Researcher: What surface of the target does this nanobody cover?

Modeller: Mainly a patch of helices and an adjoining loop on arsenate reductase from Pseudomonadota. All the structures and outcomes here are computed predictions, untested by experiment.

Researcher: The target sequence is: MQESPLSTKEKHILSCYGIKNCDTMKKAMNWLTENGFAYEFIDYKKAGVAEANLPDWSARAGWEKLLNTRGLMWKKLTDEERSAVDQSKALRLMAQYPSLIKRPVLDTGSKLLVGFSPETYAAELK

The starting nanobody, numbered sequentially rather than by an antibody scheme, is: EVQVVESGGGLVQPGGSLRLSCAASGFTSSEGILWMGWYRQAPGNQHERVAIIFDDGITGYPDSVKGRFTISRDNAKNTGYLQMNSLKSEDTAVYYCATVISLRGGILKFYWGQGTQVTVSS

Predicted starting complex, target first:
Amino acid sequence: MQESPLSTKEKHILSCYGIKNCDTMKKAMNWLTENGFAYEFIDYKKAGVAEANLPDWSARAGWEKLLNTRGLMWKKLTDEERSAVDQSKALRLMAQYPSLIKRPVLDTGSKLLVGFSPETYAAELK
Amino acid sequence: EVQVVESGGGLVQPGGSLRLSCAASGFTSSEGILWMGWYRQAPGNQHERVAIIFDDGITGYPDSVKGRFTISRDNAKNTGYLQMNSLKSEDTAVYYCATVISLRGGILKFYWGQGTQVTVSS
Repeated sequence: MQESPLSTKEKHILSCYGIKNCDTMKKAMNWLTENGFAYEFIDYKKAGVAEANLPDWSARAGWEKLLNTRGLMWKKLTDEERSAVDQSKALRLMAQYPSLIKRPVLDTGSKLLVGFSPETYAAELK
Repeated sequence: EVQVVESGGGLVQPGGSLRLSCAASGFTSSEGILWMGWYRQAPGNQHERVAIIFDDGITGYPDSVKGRFTISRDNAKNTGYLQMNSLKSEDTAVYYCATVISLRGGILKFYWGQGTQVTVSS
């Protein structure tokens, strides 16, 4: 019904979600530019961005694909926080700590790509 | 149809208090709020999250409001509250409640209200 004041994007270009100053993000955005794709970078550490999108992302890609269990933030969690993770808990953790979201999350409108691989981007975008 | 409605905004003097309410409705007793957040926006500024509460009771606040704002929820009423104490002119903004609700079939959806104005002015 009413547009959320927390998130508005154009559906005519790709939406590339992530964080600034990350090597993987630079590689993904450089690949998009070099291959002629128009995109908008959206920082999901900004207030409300992760919270608003996580439900849709989980439905489209699955929470297991979204949750980054190999990074520094995961290692900083307590044993209790890391145990018995299901969809609800994963989404709570990612909303609490957006750096737990694998980056980038690329929304093409029809597809959602999580993480960067030149091979995957070429196969799914070309 | 799921609805989220804020109330409790108004005009208050610096140092005063307000309690905002966020009523969520239109879902069954087997469905529920996974998390609820309060966000604010003053003209010309970006949105700022000022409180969040999860269904396991964990809360979060930014430094700008920590110690002054308290979020709580009443699961029986599907209502959340933001108690705002020691209000400052910098707290003047439209306050929005936003929720993620777990619906039947394991579907999660994000909902948010139309906002309530809080004005802190002498």

Is the binder substitution Phe110Tyr, in CDR3, neutral for binding?

Modeller: Yes, it is predicted to be neutral. Either ring rests against target Glu51 and Ala52, so the added hydroxyl seems to offer little. Phe110 stays.

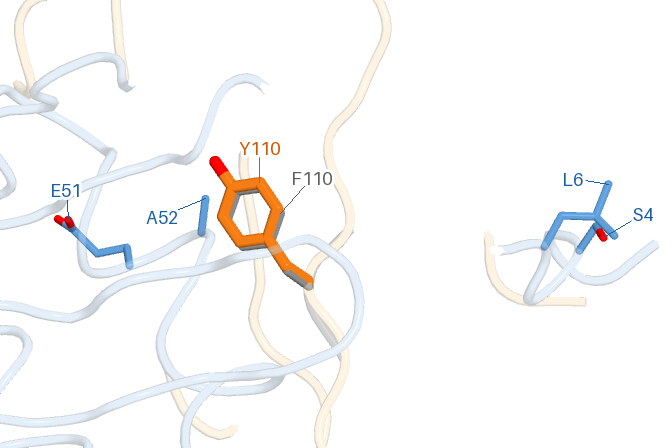
Phe110Tyr near target Glu51 and Ala52, with the old side chain gray, the new one orange and target residues blue. Throughout, dashed lines are the polar contacts of just the one model drawn; some don't hold up in repeat predictions, and the text doesn't count them.

Researcher: Does pairing Trp35Met in CDR1 with Ile52Lys in CDR2 outperform the starting design?

Modeller: No, it is predicted to underperform badly. Trp35 lies against target Glu51, Leu91, Arg92 and Ala95, while Ile52 grazes Glu51. The variant cannot be placed reliably. Losing the broad indole ring may matter, but so may the added charge.

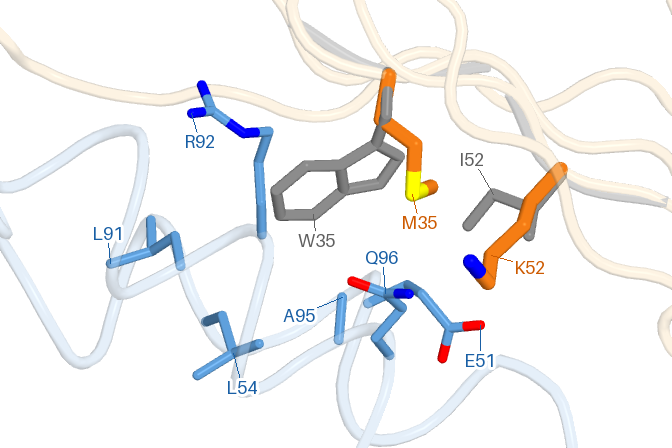
Trp35Met and Ile52Lys, overlaid on the earlier pose, near target Glu51, Leu91, Arg92 and Ala95.

Researcher: Does Leu34Ser, in CDR1, bind less well than the starting design?

Modeller: Yes, far less well in the prediction. Leu34 sits against target Ser88, and with serine the binding arrangement becomes uncertain. Leucine's nonpolar bulk may support both that contact and the shape of CDR1.

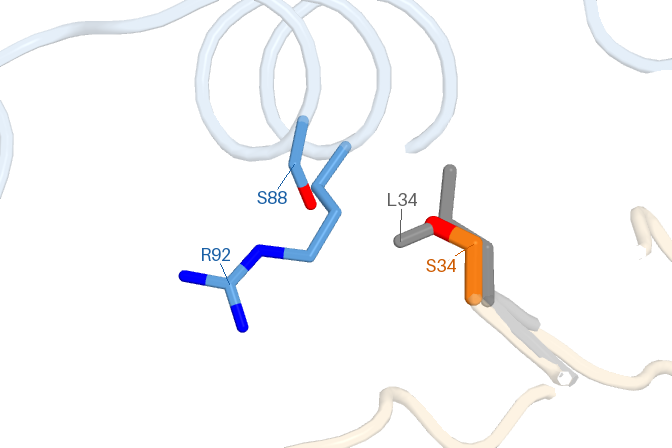
Leu34Ser beside target Ser88 and Arg92.

Researcher: How does Leu34Glu with Phe54Leu, in CDR2, rate: helps, hurts or neutral?

Modeller: It hurts predicted binding severely. Leu34 meets target Ser88, and Phe54 covers target Arg92, Ala95 and Gln96; their replacements have no dependable placement. The previous step suggests that losing Leu34 could suffice, so the share due to Phe54Leu is unknown.

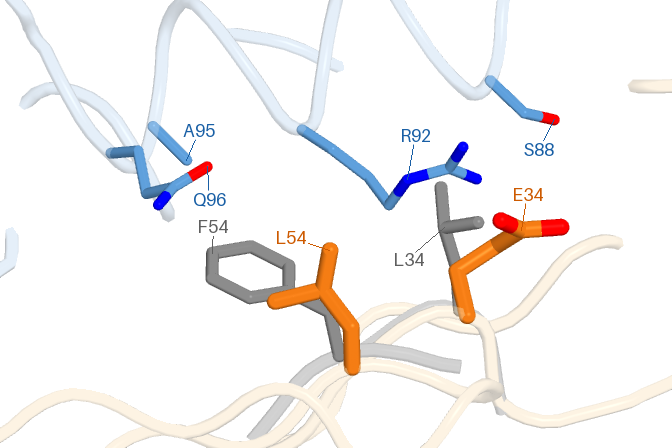
Leu34Glu and Phe54Leu, overlaid on the earlier pose, near target Ser88, Arg92, Ala95 and Gln96.

Researcher: Is Ala98Arg, in CDR3, a neutral change?

Modeller: No, it is predicted to be detrimental. Alanine has no consistent target contact, whereas arginine reaches target Ala52 and hydrogen-bonds to the backbone there and at Glu51. Binder Trp35 gains target Pro55, but binder Phe110 loses Glu51 and Ala52. The new bonds apparently fail to repay the displaced packing.

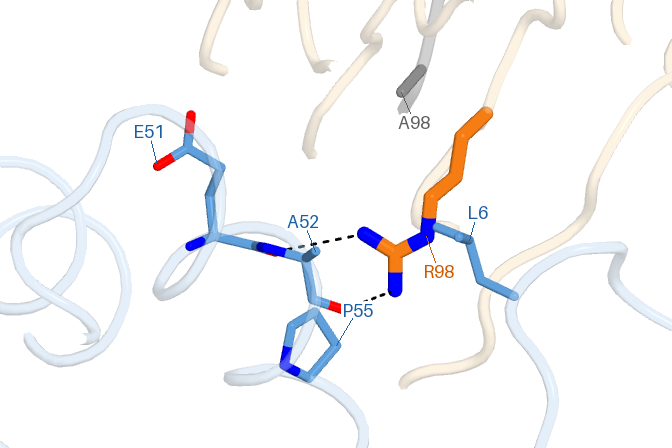
Ala98Arg near target Glu51, Ala52 and Pro55.

Researcher: Is it fair to say that Ile58Asn, in CDR2, beats the starting design?

Modeller: No, predicted performance is on par. Both side chains only brush target Gln96, which may be why polarity matters little here. The starting design remains the best design so far.

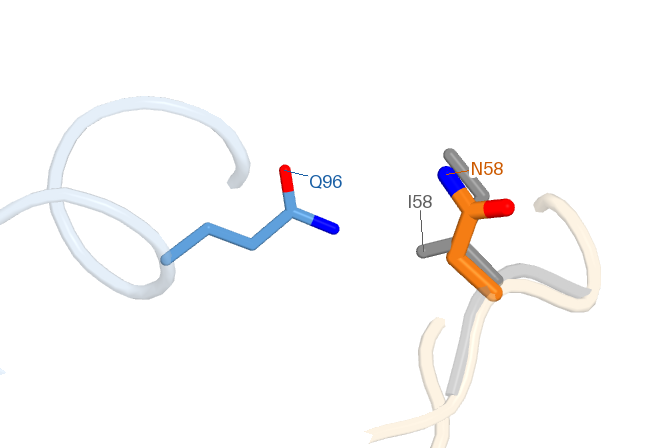
Ile58Asn beside target Gln96.

Researcher: Do Ile52Val and Asp56Pro together, both in CDR2, weaken binding?

Modeller: Yes, predicted binding is much weaker. Ile52 skims target Glu51 and Asp56 forms a salt bridge with target Arg92, but the variant's contacts are uncertain. Proline removes the charge and restricts the backbone, a plausible cause, though valine could contribute.

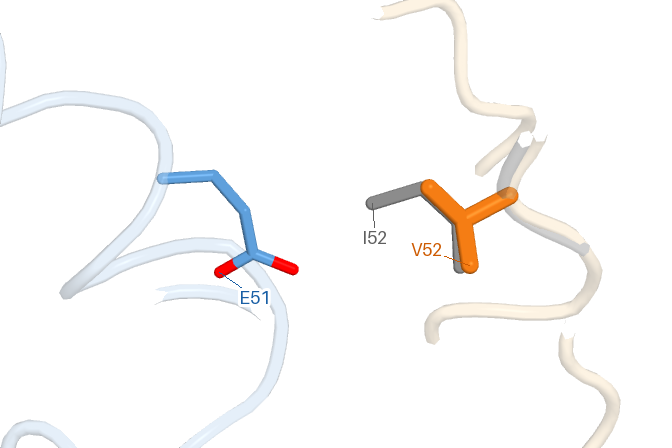
Ile52Val, overlaid on the earlier pose, beside target Glu51.

Researcher: Does Ile58Pro with Leu108Pro, in CDR3, help, hurt or do neither?

Modeller: It helps predicted binding, and both substitutions carry forward. Leu108 lies against target Pro55 and Gln87, while Pro108 meets Gln87 and Leu91. Position 58 still only grazes target Gln96. Binder Ile52 settles against target Glu51, and binder Asp56 and Ser102 gain hydrogen bonds to target Gln96 and Ser88 respectively, while binder Tyr39 loses its packing on Gly48. Stiffer loops may seat better, but neither proline can be credited alone.

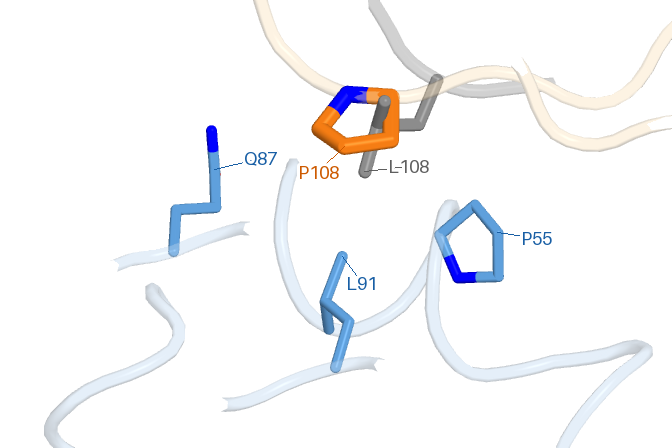
Leu108Pro near target Pro55, Gln87 and Leu91.

Researcher: On that new design, is Ser102Val in CDR3 neutral?

Modeller: No, it is computed to be beneficial, and it is kept. Serine hydrogen-bonds to target Ser88; valine hardly reaches it, and binder Glu31 bonds there instead. Binder Asp56 trades its bond to target Gln96 for a salt bridge with Arg92. Binder Arg49 gains target Ala47, while binder Ile107 loses target Ala59. The benefit therefore looks indirect.

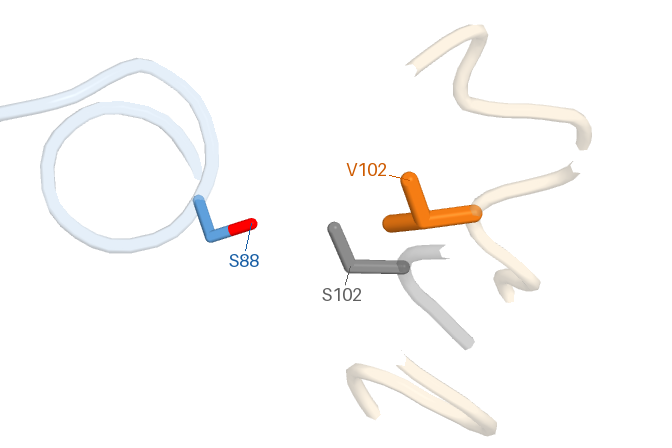
Ser102Val beside target Ser88.

Researcher: Does Phe110Leu outperform the best design so far?

Modeller: It does in the prediction, and it carries forward. Phe110 by now touches target Ser4 and Ala52, and leucine keeps only Ala52. Binder Trp35 gains target Pro55, while binder Arg49 and Tyr39 engage target Gly48, the tyrosine by bonding to its backbone. Hydrogen bonds to target Ser88, Glu51 and Pro5 are lost. Perhaps the smaller side chain lets its neighbours settle more snugly.

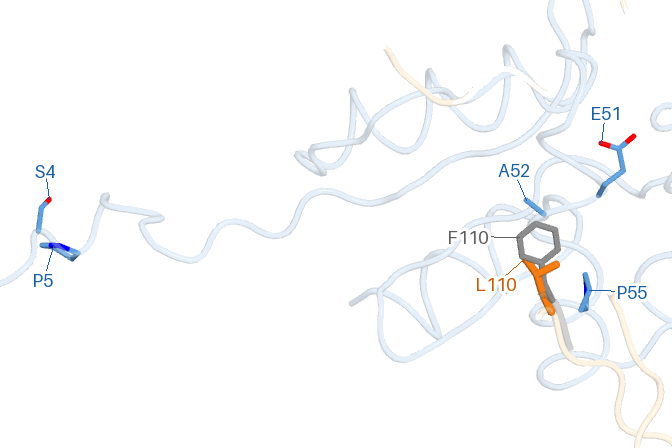
Phe110Leu near target Ser4, Ala52 and Pro55.

Researcher: Does Gly106Lys, in CDR3, bind less well than that design?

Modeller: No, it is expected to bind just as well. Either residue hydrogen-bonds to target Gln87 through its own backbone, so the side chain seems incidental. Gly106 stays.

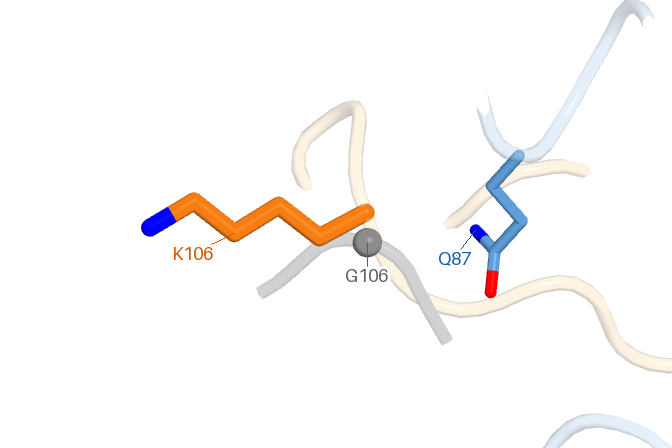
Gly106Lys beside target Gln87.

Researcher: How would you rate Trp35Phe?

Modeller: It hurts modelled binding greatly. Tryptophan spans target Glu51, Pro55, Leu91 and Ala95, but phenylalanine retains only Glu51 and Ala95. Binder Tyr39 regains a hydrogen bond to Glu51, which apparently cannot make up for the smaller ring's lost nonpolar contacts.

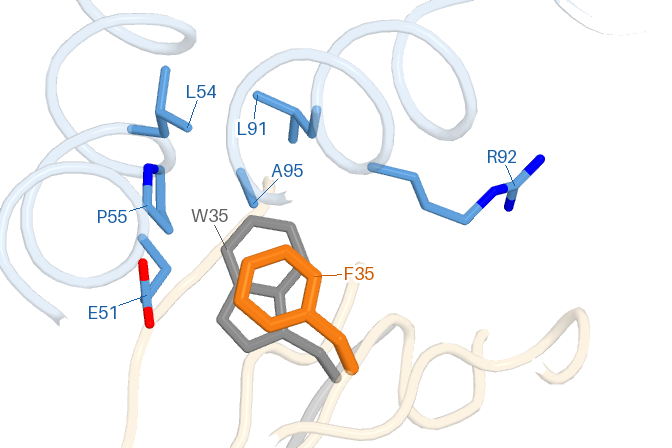
Trp35Phe among target Glu51, Pro55, Leu91 and Ala95.

Researcher: Is Leu110Ile neutral as far as binding goes?

Modeller: Yes, the prediction is about the same. Isoleucine keeps target Ala52 and adds Pro55 without evident benefit, suggesting that either aliphatic shape fits. Leu110 stays.

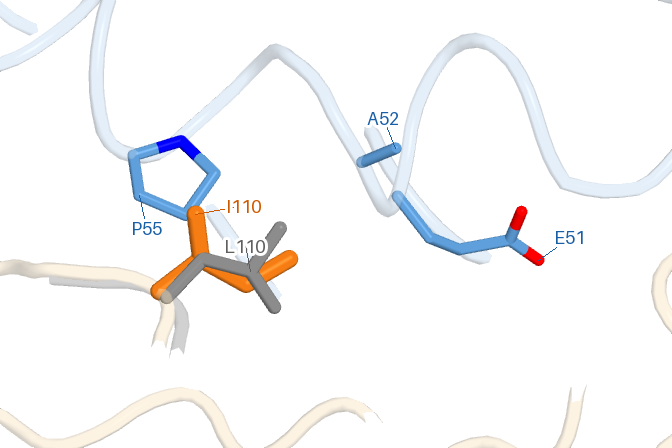
Leu110Ile near target Glu51, Ala52 and Pro55.

Researcher: Does Trp35Gly improve on the best design so far?

Modeller: No, it is predicted to fall far short. Glycine has no side chain to cover the target patch of Glu51, Pro55, Leu91 and Ala95, and no trustworthy arrangement emerges. As with phenylalanine, the missing indole is the likely cause.

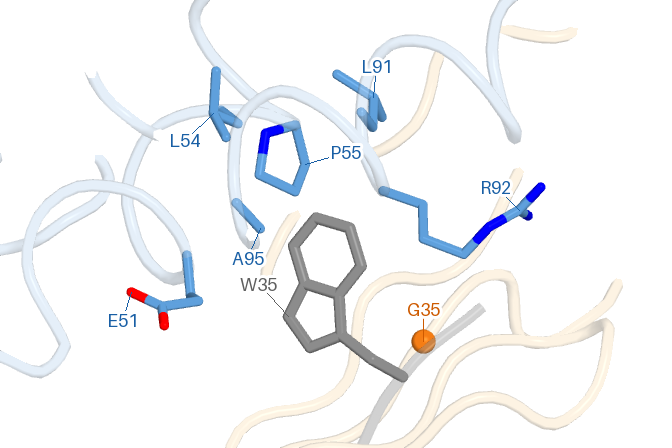
Trp35Gly among target Glu51, Pro55, Leu91 and Ala95.

Researcher: Does Phe54Ser with Leu110Met bind less well?

Modeller: Yes, far less well as modelled. Phe54 rests on target Arg92, Ala95 and Gln96, and Leu110 on target Ala52, but where their replacements sit is unclear. Serine probably cannot replace the ring's packing, although this step doesn't separate its effect from methionine's.

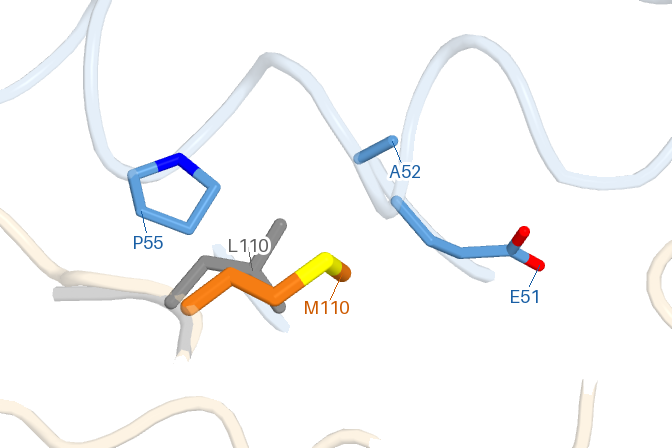
Leu110Met, overlaid on the earlier pose, near target Glu51, Ala52 and Pro55.

Researcher: And Phe54Tyr with Leu110Gln: helps, hurts or neutral?

Modeller: It hurts, by a large predicted margin. Tyr54 keeps target Ala95 and Gln96 but loses Arg92, while Gln110 still meets target Ala52. Binder Tyr39 loses its bond to target Gly48, and the backbone of binder Trp112 gains one to target Gln2. Both substitutions add polarity at packing sites, and either could be responsible.

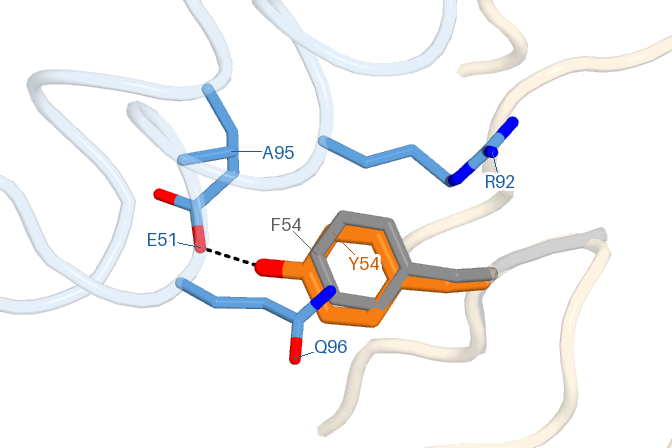
Phe54Tyr near target Arg92, Ala95 and Gln96.

Researcher: Which design comes out best overall?

Modeller: The one carrying Ile58Pro, Ser102Val, Leu108Pro and Phe110Leu. It is predicted to bind far better than the start, with a confidently modelled interface.

Its sequence is: EVQVVESGGGLVQPGGSLRLSCAASGFTSSEGILWMGWYRQAPGNQHERVAIIFDDGPTGYPDSVKGRFTISRDNAKNTGYLQMNSLKSEDTAVYYCATVIVLRGGIPKLYWGQGTQVTVSS

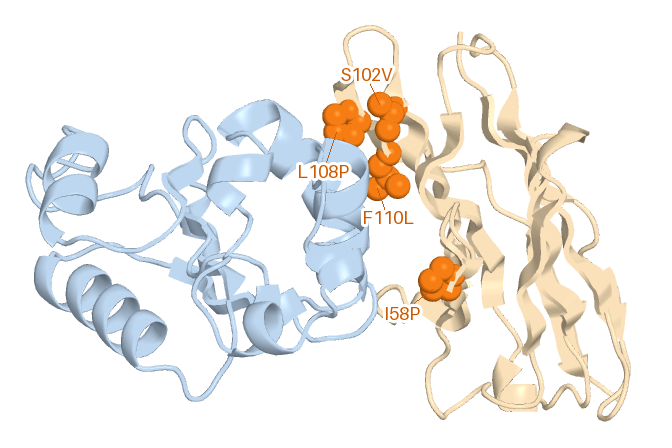
The whole final complex, with the target pale blue, the binder pale orange and side chains that differ from the start as orange spheres.

Researcher: What does this target want from a binder?

Modeller: The predictions favor tryptophan at binder position 35, spanning target Glu51, Pro55, Leu91 and Ala95, and leucine at 34, against target Ser88, Leu91 and Arg92. The favored design also keeps Phe54 over target Arg92, Ala95 and Gln96, with salt bridges from binder Asp55 and Asp56 to Arg92 and from binder Arg49 to Glu51, though no step isolates these.

In CDR3, they favor leucine or isoleucine over an aromatic ring at 110, valine over serine at 102, and proline at 108 when paired with proline at 58 in CDR2. Positions 58 and 106 tolerate the polar side chains tried. The predictions argue against shrinking Trp35, making Leu34 polar or putting arginine at 98, and they suggest caution wherever a new hydrogen bond comes at the cost of nonpolar packing.